Interviewer: How does a small protein grip a surface where hydrophobic side chains lie among many lysines and arginines? That is the problem posed by this site on a HAD-IA family hydrolase from a Candidatus Aenigmatarchaeota archaeon.

The target sequence is: MKTNDKPVIMLDFGGVYFTHGRSIGMKRIARKFMMPEKTVAGSFSGNYYKKYHEGKAGPAEFWKGVSGKLKISRKQAREMEKIWFSSYVPLREMKQLVRKLRKKYRVVVLSGNIRERVRYLDRKYRVLKEFHGHHFSFDHGFAKPDVRLFKSAARKMRLRPAECIVVDDSKEFLEAVKKTGAKTIMFKNAKQLERALRNYGVHA

The starting 69-residue minibinder is: MLIYDFLGGDLKDLNEGEAEDYYVLAKFYLFEVMDKVASGKGSLEELEKARKRYIRAYRALKRAKRRRR

Predicted structure:
Amino acid sequence: MKTNDKPVIMLDFGGVYFTHGRSIGMKRIARKFMMPEKTVAGSFSGNYYKKYHEGKAGPAEFWKGVSGKLKISRKQAREMEKIWFSSYVPLREMKQLVRKLRKKYRVVVLSGNIRERVRYLDRKYRVLKEFHGHHFSFDHGFAKPDVRLFKSAARKMRLRPAECIVVDDSKEFLEAVKKTGAKTIMFKNAKQLERALRNYGVHA
Amino acid sequence: MLIYDFLGGDLKDLNEGEAEDYYVLAKFYLFEVMDKVASGKGSLEELEKARKRYIRAYRALKRAKRRRR
């Protein structure tokens, strides 16, 4: 091939490369602390949660918000953080698939996240070195499902949307991304993803 | 969420800390499915998959502990 016409593959973390740690974490916290799941999930939401993911607030402001809603001590908040972060484990078949794909294609992360969780996951799993680059909400100032996260990432990479394949498990985000002209894949599992990528001419 | 097989593929490269987190999640999923079956909302097929996942994770943790990271 005379030109660099290969698409860039942009993968989510939670629910794609990793388990869906929010859903799992909220259920685990609810069980551990004997609270309703909706109460826990409600405290891990709202303005301070959004600001944390956008990089506009740090962990102190975030945990002050959670602690205020749940009436918990600092020790309990640290315990909740550990449960939340440890609810993200890599999908083993996705680790294998990314290692195959990265040999032939540029593979990057496109993820709503928080800096502290990414640091934890990278320390534990050495995950960032598995990708050619990464675009996180806290670096770009936009959280999913805001399409500006994708647009900002594509602009930084100097890519047109049509050069990107965005893989995510959020229908709302993917619908917004598709309107930009990017290719999208709704993630179900690694085998399904590999088949869907072949339909776009991407061969692992 | 429970449709993801996060333990597919080879588990031999897991260190003890990693294997422990996979084990904890596999155990959590097993109990979630047991609760569903007990309430009449789960299937025995789903329970068997959760059991097998738990056993694989348990064995991976035991192997990792023998290697002492």
């Amino acid at each position: 091939m005379k030109t660099n016409d290969k698409p860039v593959i942009m993968l989510d973390f939670g629910g794609v490369y990793f388990t869906h740690g929010r859903s799992i974490g909220m259920k685990r916290i609810a069980r551990k602390f004997m609270m309703p799941e909706k109460t826990v999930a409600g405290s891990f939401s709202g303005n301070y949660y959004k600001k944390y993911h956008e990089g506009k607030a740090g962990p102190a402001e975030f945990w002050k918000g959670v602690s205020g809603k749940l009436k918990i001590s600092r020790k309990q908040a640290r315990e909740m953080e550990k449960i939340w972060f440890s609810s993200y484990v890599p999908l083993r078949e996705m680790k294998q698939l990314v290692r195959k794909l990265r040999k032939k294609y540029r593979v990057v992360v496109l993820s709503g996240n928080i800096r502290e969780r990414v640091r934890y996951l990278d320390r534990k799993y050495r995950v960032l070195k598995e990708f050619h680059g990464h675009h996180f909400s806290f670096d770009h100032g936009f959280a999913k499902p805001d399409v500006r996260l994708f647009k900002s990432a594509a602009r930084k990479m100097r890519l047109r949307p049509a050069e990107c394949i965005v893989v995510d498990d959020s229908k709302e985000f993917l619908e917004a991304v598709k309107k930009t002209g990017a290719k999208t894949i709704m993630f179900k599992n690694a085998k399904q993803l590999e088949r869907a990528l072949r339909n776009y001419g991407v061969h692992a | 969420m429970l449709i993801y097989d996060f333990l597919g593929g080879d588990l031999k490269d897991l260190n003890e800390g990693e294997a422990e987190d996979y084990y904890v999640l596999a155990k959590f999923y097993l109990f979630e499915v047991m609760d569903k079956v007990a309430s009449g909302k789960g299937s025995l097929e789903e329970l068997e998959k959760a059991r097998k996942r738990y056993i694989r994770a348990y064995r991976a943790l035991k192997r990792a502990k023998r290697r002492r990271r």

Designer: Its first helix, a loop and its second helix all meet the target. Every structure and binding change here is computed, and none is confirmed by measurement.

Interviewer: Binder Val24, in the second helix, grazes target Arg28. What would you expect from V24R?

Designer: Expect much weaker binding. The variant has no reliable predicted pose, perhaps because it brings one arginine up against another.

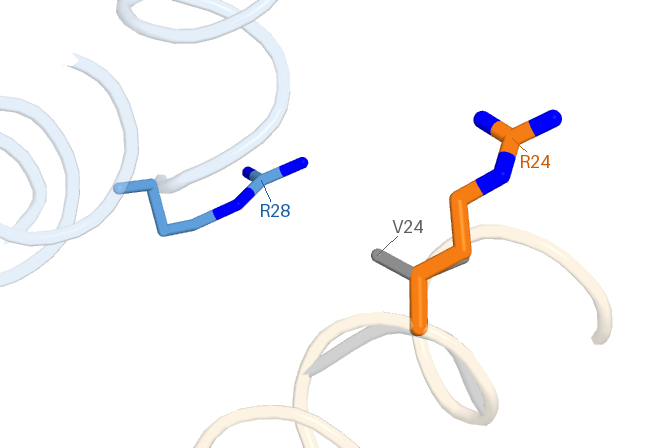
V24R laid onto the earlier pose near target Arg28, with the old side chain gray, the new one orange and target residues blue. Dashes in these pictures mark polar contacts in a single prediction; the text goes by what most predictions agree on, which may be fewer bonds.

Interviewer: Binder Phe31, on the same helix, has no lasting target contact. Does F31E make a stronger or weaker binder?

Designer: Neither; predicted binding is comparable. The glutamate only brushes target Arg31, apparently too little to matter.

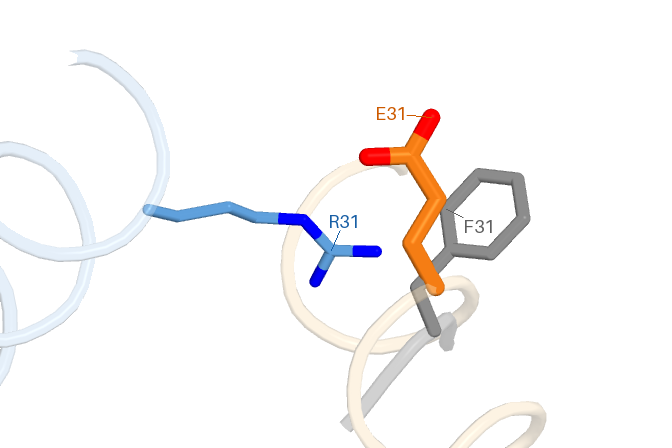
F31E beside target Arg31.

Interviewer: True or false: V24R and F31E together, at those peripheral positions, strengthen binding.

Designer: False; predicted binding is far weaker. Neither new residue holds a contact. Given the single mutations, the arginine is the likely cause.

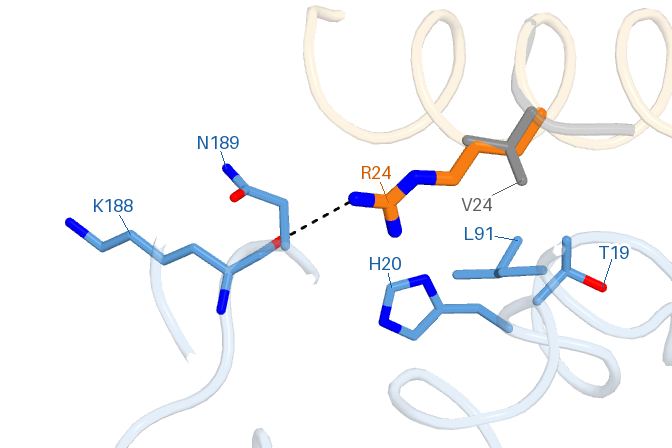
V24R with the old binder laid onto the new pose, showing target Thr19, His20, Leu91, Lys188 and Asn189.

Interviewer: Binder Asp21, in the second helix, hydrogen-bonds to target Tyr120 and forms a salt bridge with Lys124. What do you expect from D21G?

Designer: Expect stronger binding, so this becomes the baseline. Glycine only skims target Val89, Lys124 and Tyr125, but the pose shifts. Binder Glu18 now pairs with target Lys95, binder Glu20 with Lys124, and binder Tyr22 bonds to the backbone of Arg92, while a few other contacts go. Removing the side chain may let the helix settle more favorably.

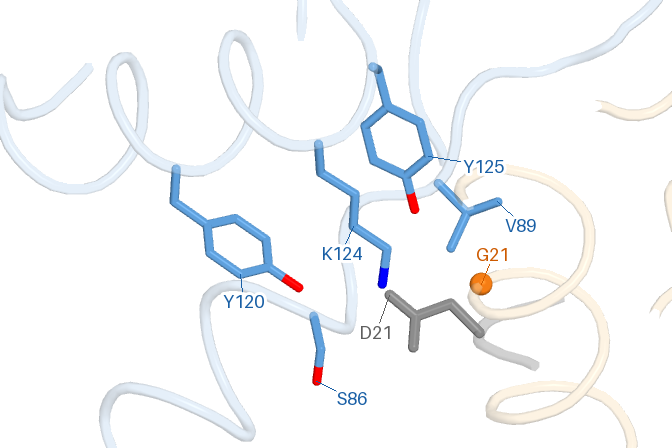
D21G among target Ser86, Val89, Tyr120, Lys124 and Tyr125.

Interviewer: In this baseline, binder Phe31 lightly touches target Arg31. Is F31E stronger or weaker here?

Designer: Stronger, by prediction, and it joins the baseline. The glutamate forms a salt bridge with target Arg31, while binder Glu32 loses its own. Binder Asp10 also gains one with target Arg92. The shifted pose probably explains why a previously neutral mutation now helps.

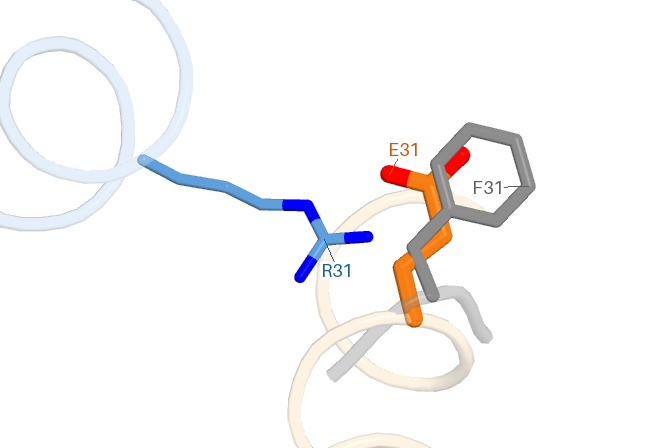
F31E and target Arg31.

Interviewer: Binder Ile3, in the first helix, rests against target His20, Ile24 and Lys27. True or false: I3D strengthens binding.

Designer: False; modelled binding is essentially unchanged. The aspartate makes no stable contact, but binder Leu2 moves onto target Ser23, Ile24 and Lys27, which may compensate. The baseline stays.

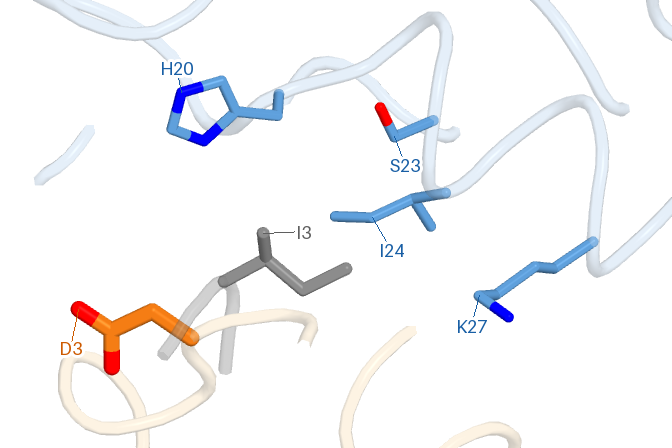
I3D near target His20, Ser23, Ile24 and Lys27.

Interviewer: Binder Asp10, in the loop, holds target Arg92 through packing, a backbone hydrogen bond and a salt bridge. What should D10N do?

Designer: Expect roughly unchanged binding. Asparagine loses the salt bridge but keeps the other contacts, suggesting the charge is dispensable. It is not adopted.

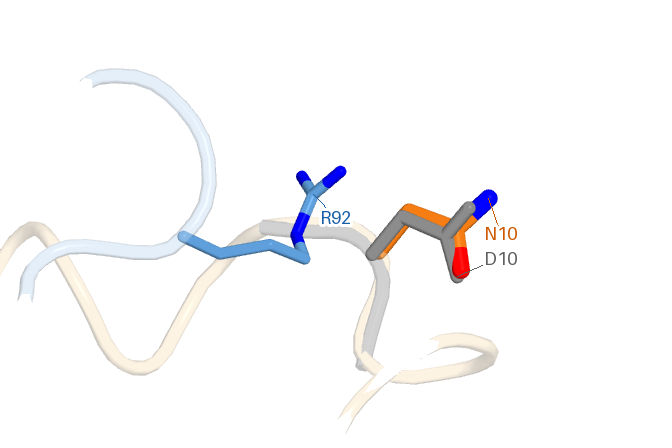
D10N beside target Arg92.

Interviewer: Binder Tyr4 lies against target Ile24, and binder Val24 still grazes Arg28. Stronger or weaker with Y4F and V24R?

Designer: Far weaker in the prediction. The phenylalanine has no persistent contact, and the new arginine sits close to target Arg28 and Lys124. Repulsion would fit the other V24R variants, though Y4F's share is not isolated.

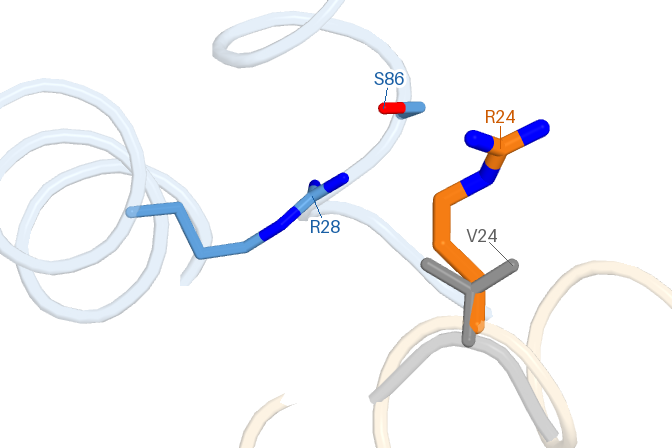
V24R near target Arg28 and Ser86.

Interviewer: Binder Asp13, in the loop, pairs with target Arg92, and binder Glu31 with target Arg31. True or false: D13E with E31F strengthens binding.

Designer: False; computed binding gets weaker. Glu13 loses touch with the target, and Phe31 merely leans on target Arg31. Both positions give up salt bridges, so either could contribute, although E31F undoes an earlier gain.

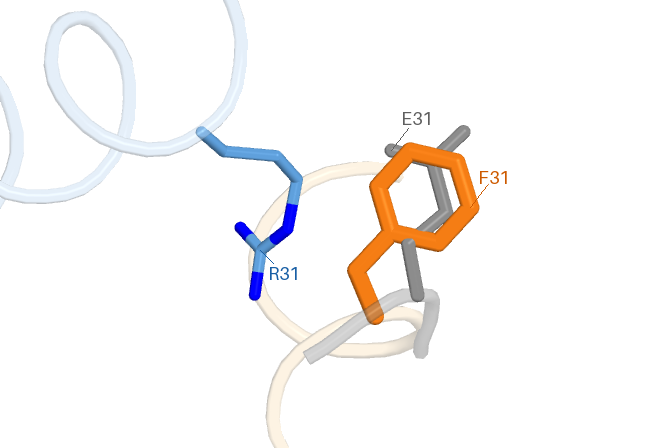
E31F against target Arg31.

Interviewer: Binder Leu11, also in the loop, just reaches target Arg92. What would you expect from L11Y?

Designer: Expect about the same binding, leaving the baseline as it is. Tyrosine finds no steady partner, so this side chain probably contributes little.

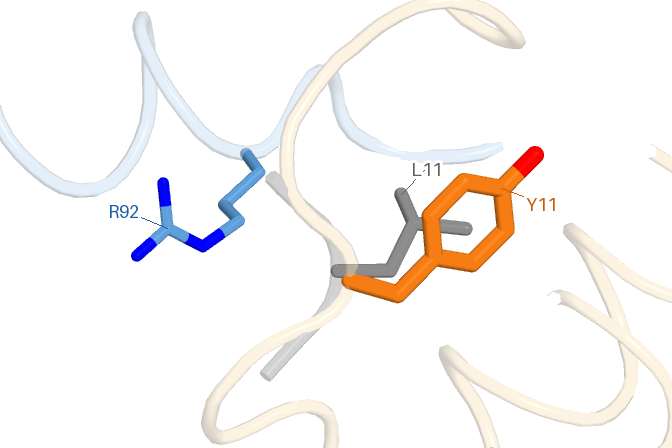
L11Y near target Arg92.

Interviewer: Binder Met1 has no regular contact, and binder Gly17, in the second helix, skims target Lys124 and Tyr125. Stronger or weaker with M1D and G17A?

Designer: Predicted stronger, and both enter the baseline. Ala17 nestles against Lys124 and Tyr125, while Asp1 brushes target Lys27. Alanine may fill a small gap and steady the helix, and aspartate suits the positive surface, but their effects cannot be separated.

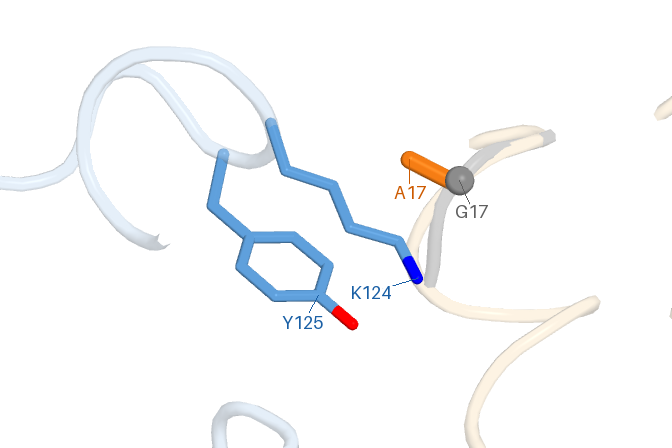
G17A beside target Lys124 and Tyr125.

Interviewer: Take that alanine against target Lys124 and Tyr125. True or false: A17N strengthens binding.

Designer: False; predicted binding hardly moves, and alanine stays. Asparagine keeps the packing and adds a hydrogen bond to the backbone of Lys124. The cost of shedding water may offset that bond.

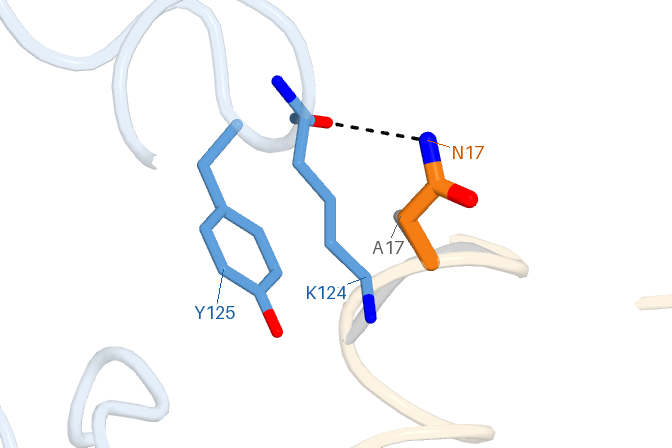
A17N beside target Lys124 and Tyr125.

Interviewer: Binder Ala17 has that same packing, and binder Glu31 its salt bridge to target Arg31. What do you expect from A17R with E31R?

Designer: Expect much weaker binding, in a different pose. Binder Arg17 now grazes target His20 and Ser23, and binder Arg31 lies near the like charge of target Arg92. Added positive charge probably disfavors the old pose, though neither mutation can be singled out.

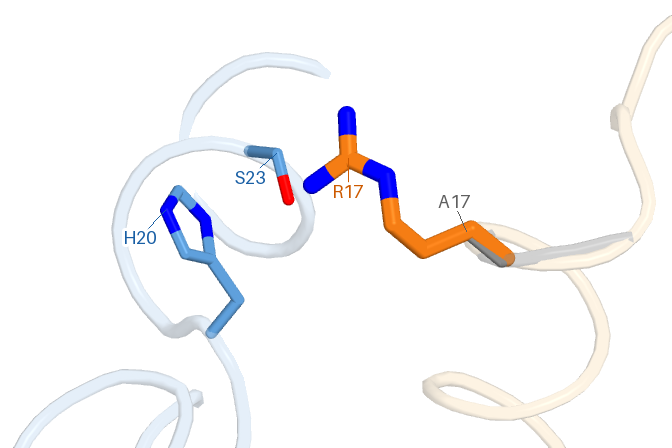
A17R with the old binder laid onto the new pose, showing target His20 and Ser23.

Interviewer: Binder Leu11 brushes target Arg92, and binder Glu31 pairs with target Arg31. Stronger or weaker with L11F and E31D?

Designer: Neither; the prediction is comparable, and the baseline holds. Phenylalanine stays marginal, and aspartate keeps the packing and salt bridge. Charge seems to matter more than length at position 31.

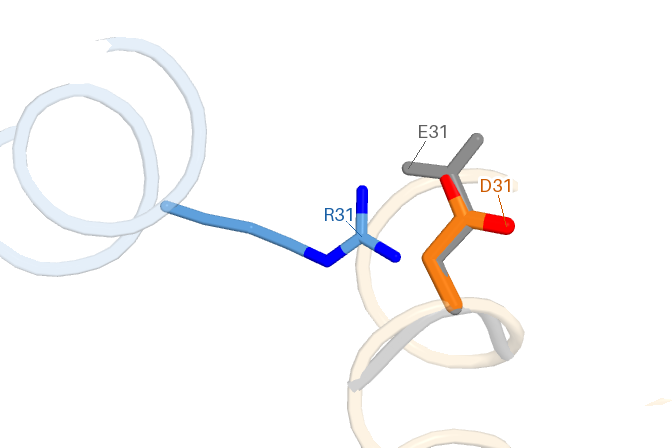
E31D and target Arg31.

Interviewer: Binder Glu18, in the second helix, lies against target Tyr125 and forms a salt bridge with Lys95. True or false: E18K strengthens binding.

Designer: False; predicted binding is far weaker, with no dependable pose. Reversing the charge plausibly turns attraction to Lys95 into repulsion.

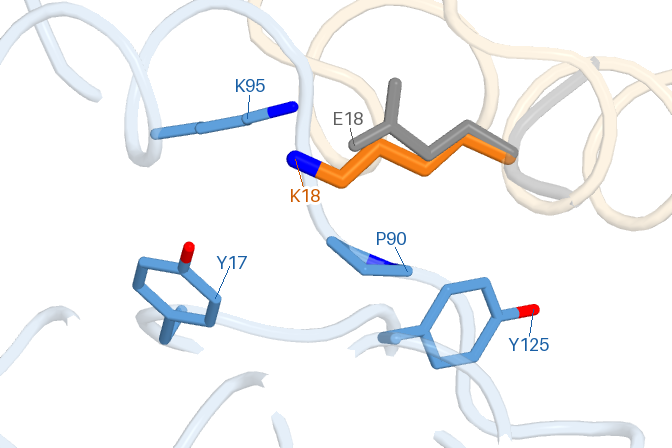
E18K laid onto the earlier pose near target Tyr17, Pro90, Lys95 and Tyr125.

Interviewer: Binder Leu25, on that helix, sits among target Thr19, Ile24, Arg28, Ser87 and Val89. What would you expect from L25Q?

Designer: Expect much weaker binding. Glutamine still touches Ile24 and Val89 and bonds to the backbone of Ser87, but no longer packs against Thr19 or Arg28. One hydrogen bond probably cannot repay burying an amide where leucine fitted.

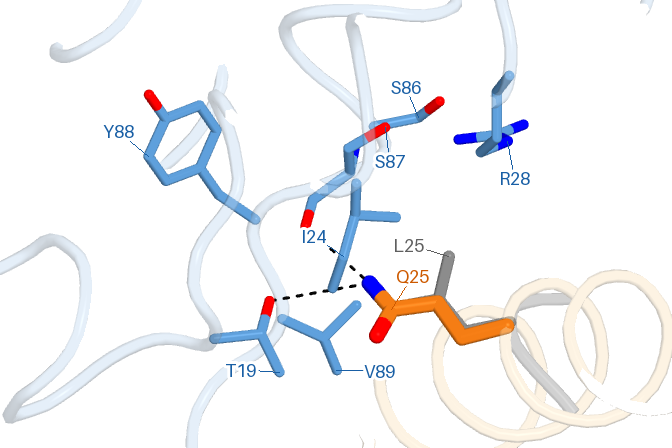
L25Q among target Thr19, Ile24, Arg28, Ser86, Ser87, Tyr88 and Val89.

Interviewer: Which design comes out best overall?

Designer: The baseline carrying M1D, G17A, D21G and F31E. It is predicted to bind far better than the start, with a confidently modelled interface.

Its sequence is: DLIYDFLGGDLKDLNEAEAEGYYVLAKFYLEEVMDKVASGKGSLEELEKARKRYIRAYRALKRAKRRRR

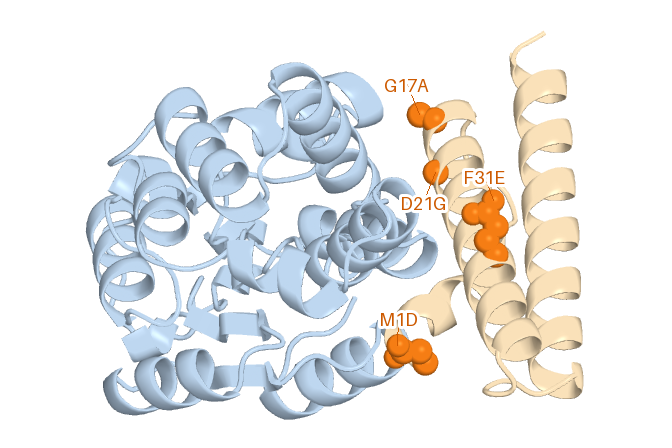
The final complex, with the target pale blue, the binder pale orange and side chains that differ from the start as orange spheres.

Interviewer: What does this target want from a binder?

Designer: The predictions favor a hydrophobic center flanked by acids. Binder Leu25 fills the patch around target Ile24 and Val89. Binder Phe6, Tyr22 and Phe28 add packing, though no variant probes them. Binder Glu18 meets target Lys95, and either acid at binder position 31 meets target Arg31, with binder Asp35 alongside.

On the second helix, the predictions prefer glycine to aspartate at position 21 and accept alanine or asparagine at 17. Binder positions 3, 10 and 11 tolerate the changes tried. They argue against glutamine at 25 and against new positive charge facing this basic surface: lysine at 18, arginine at 24, or arginines at 17 and 31 together.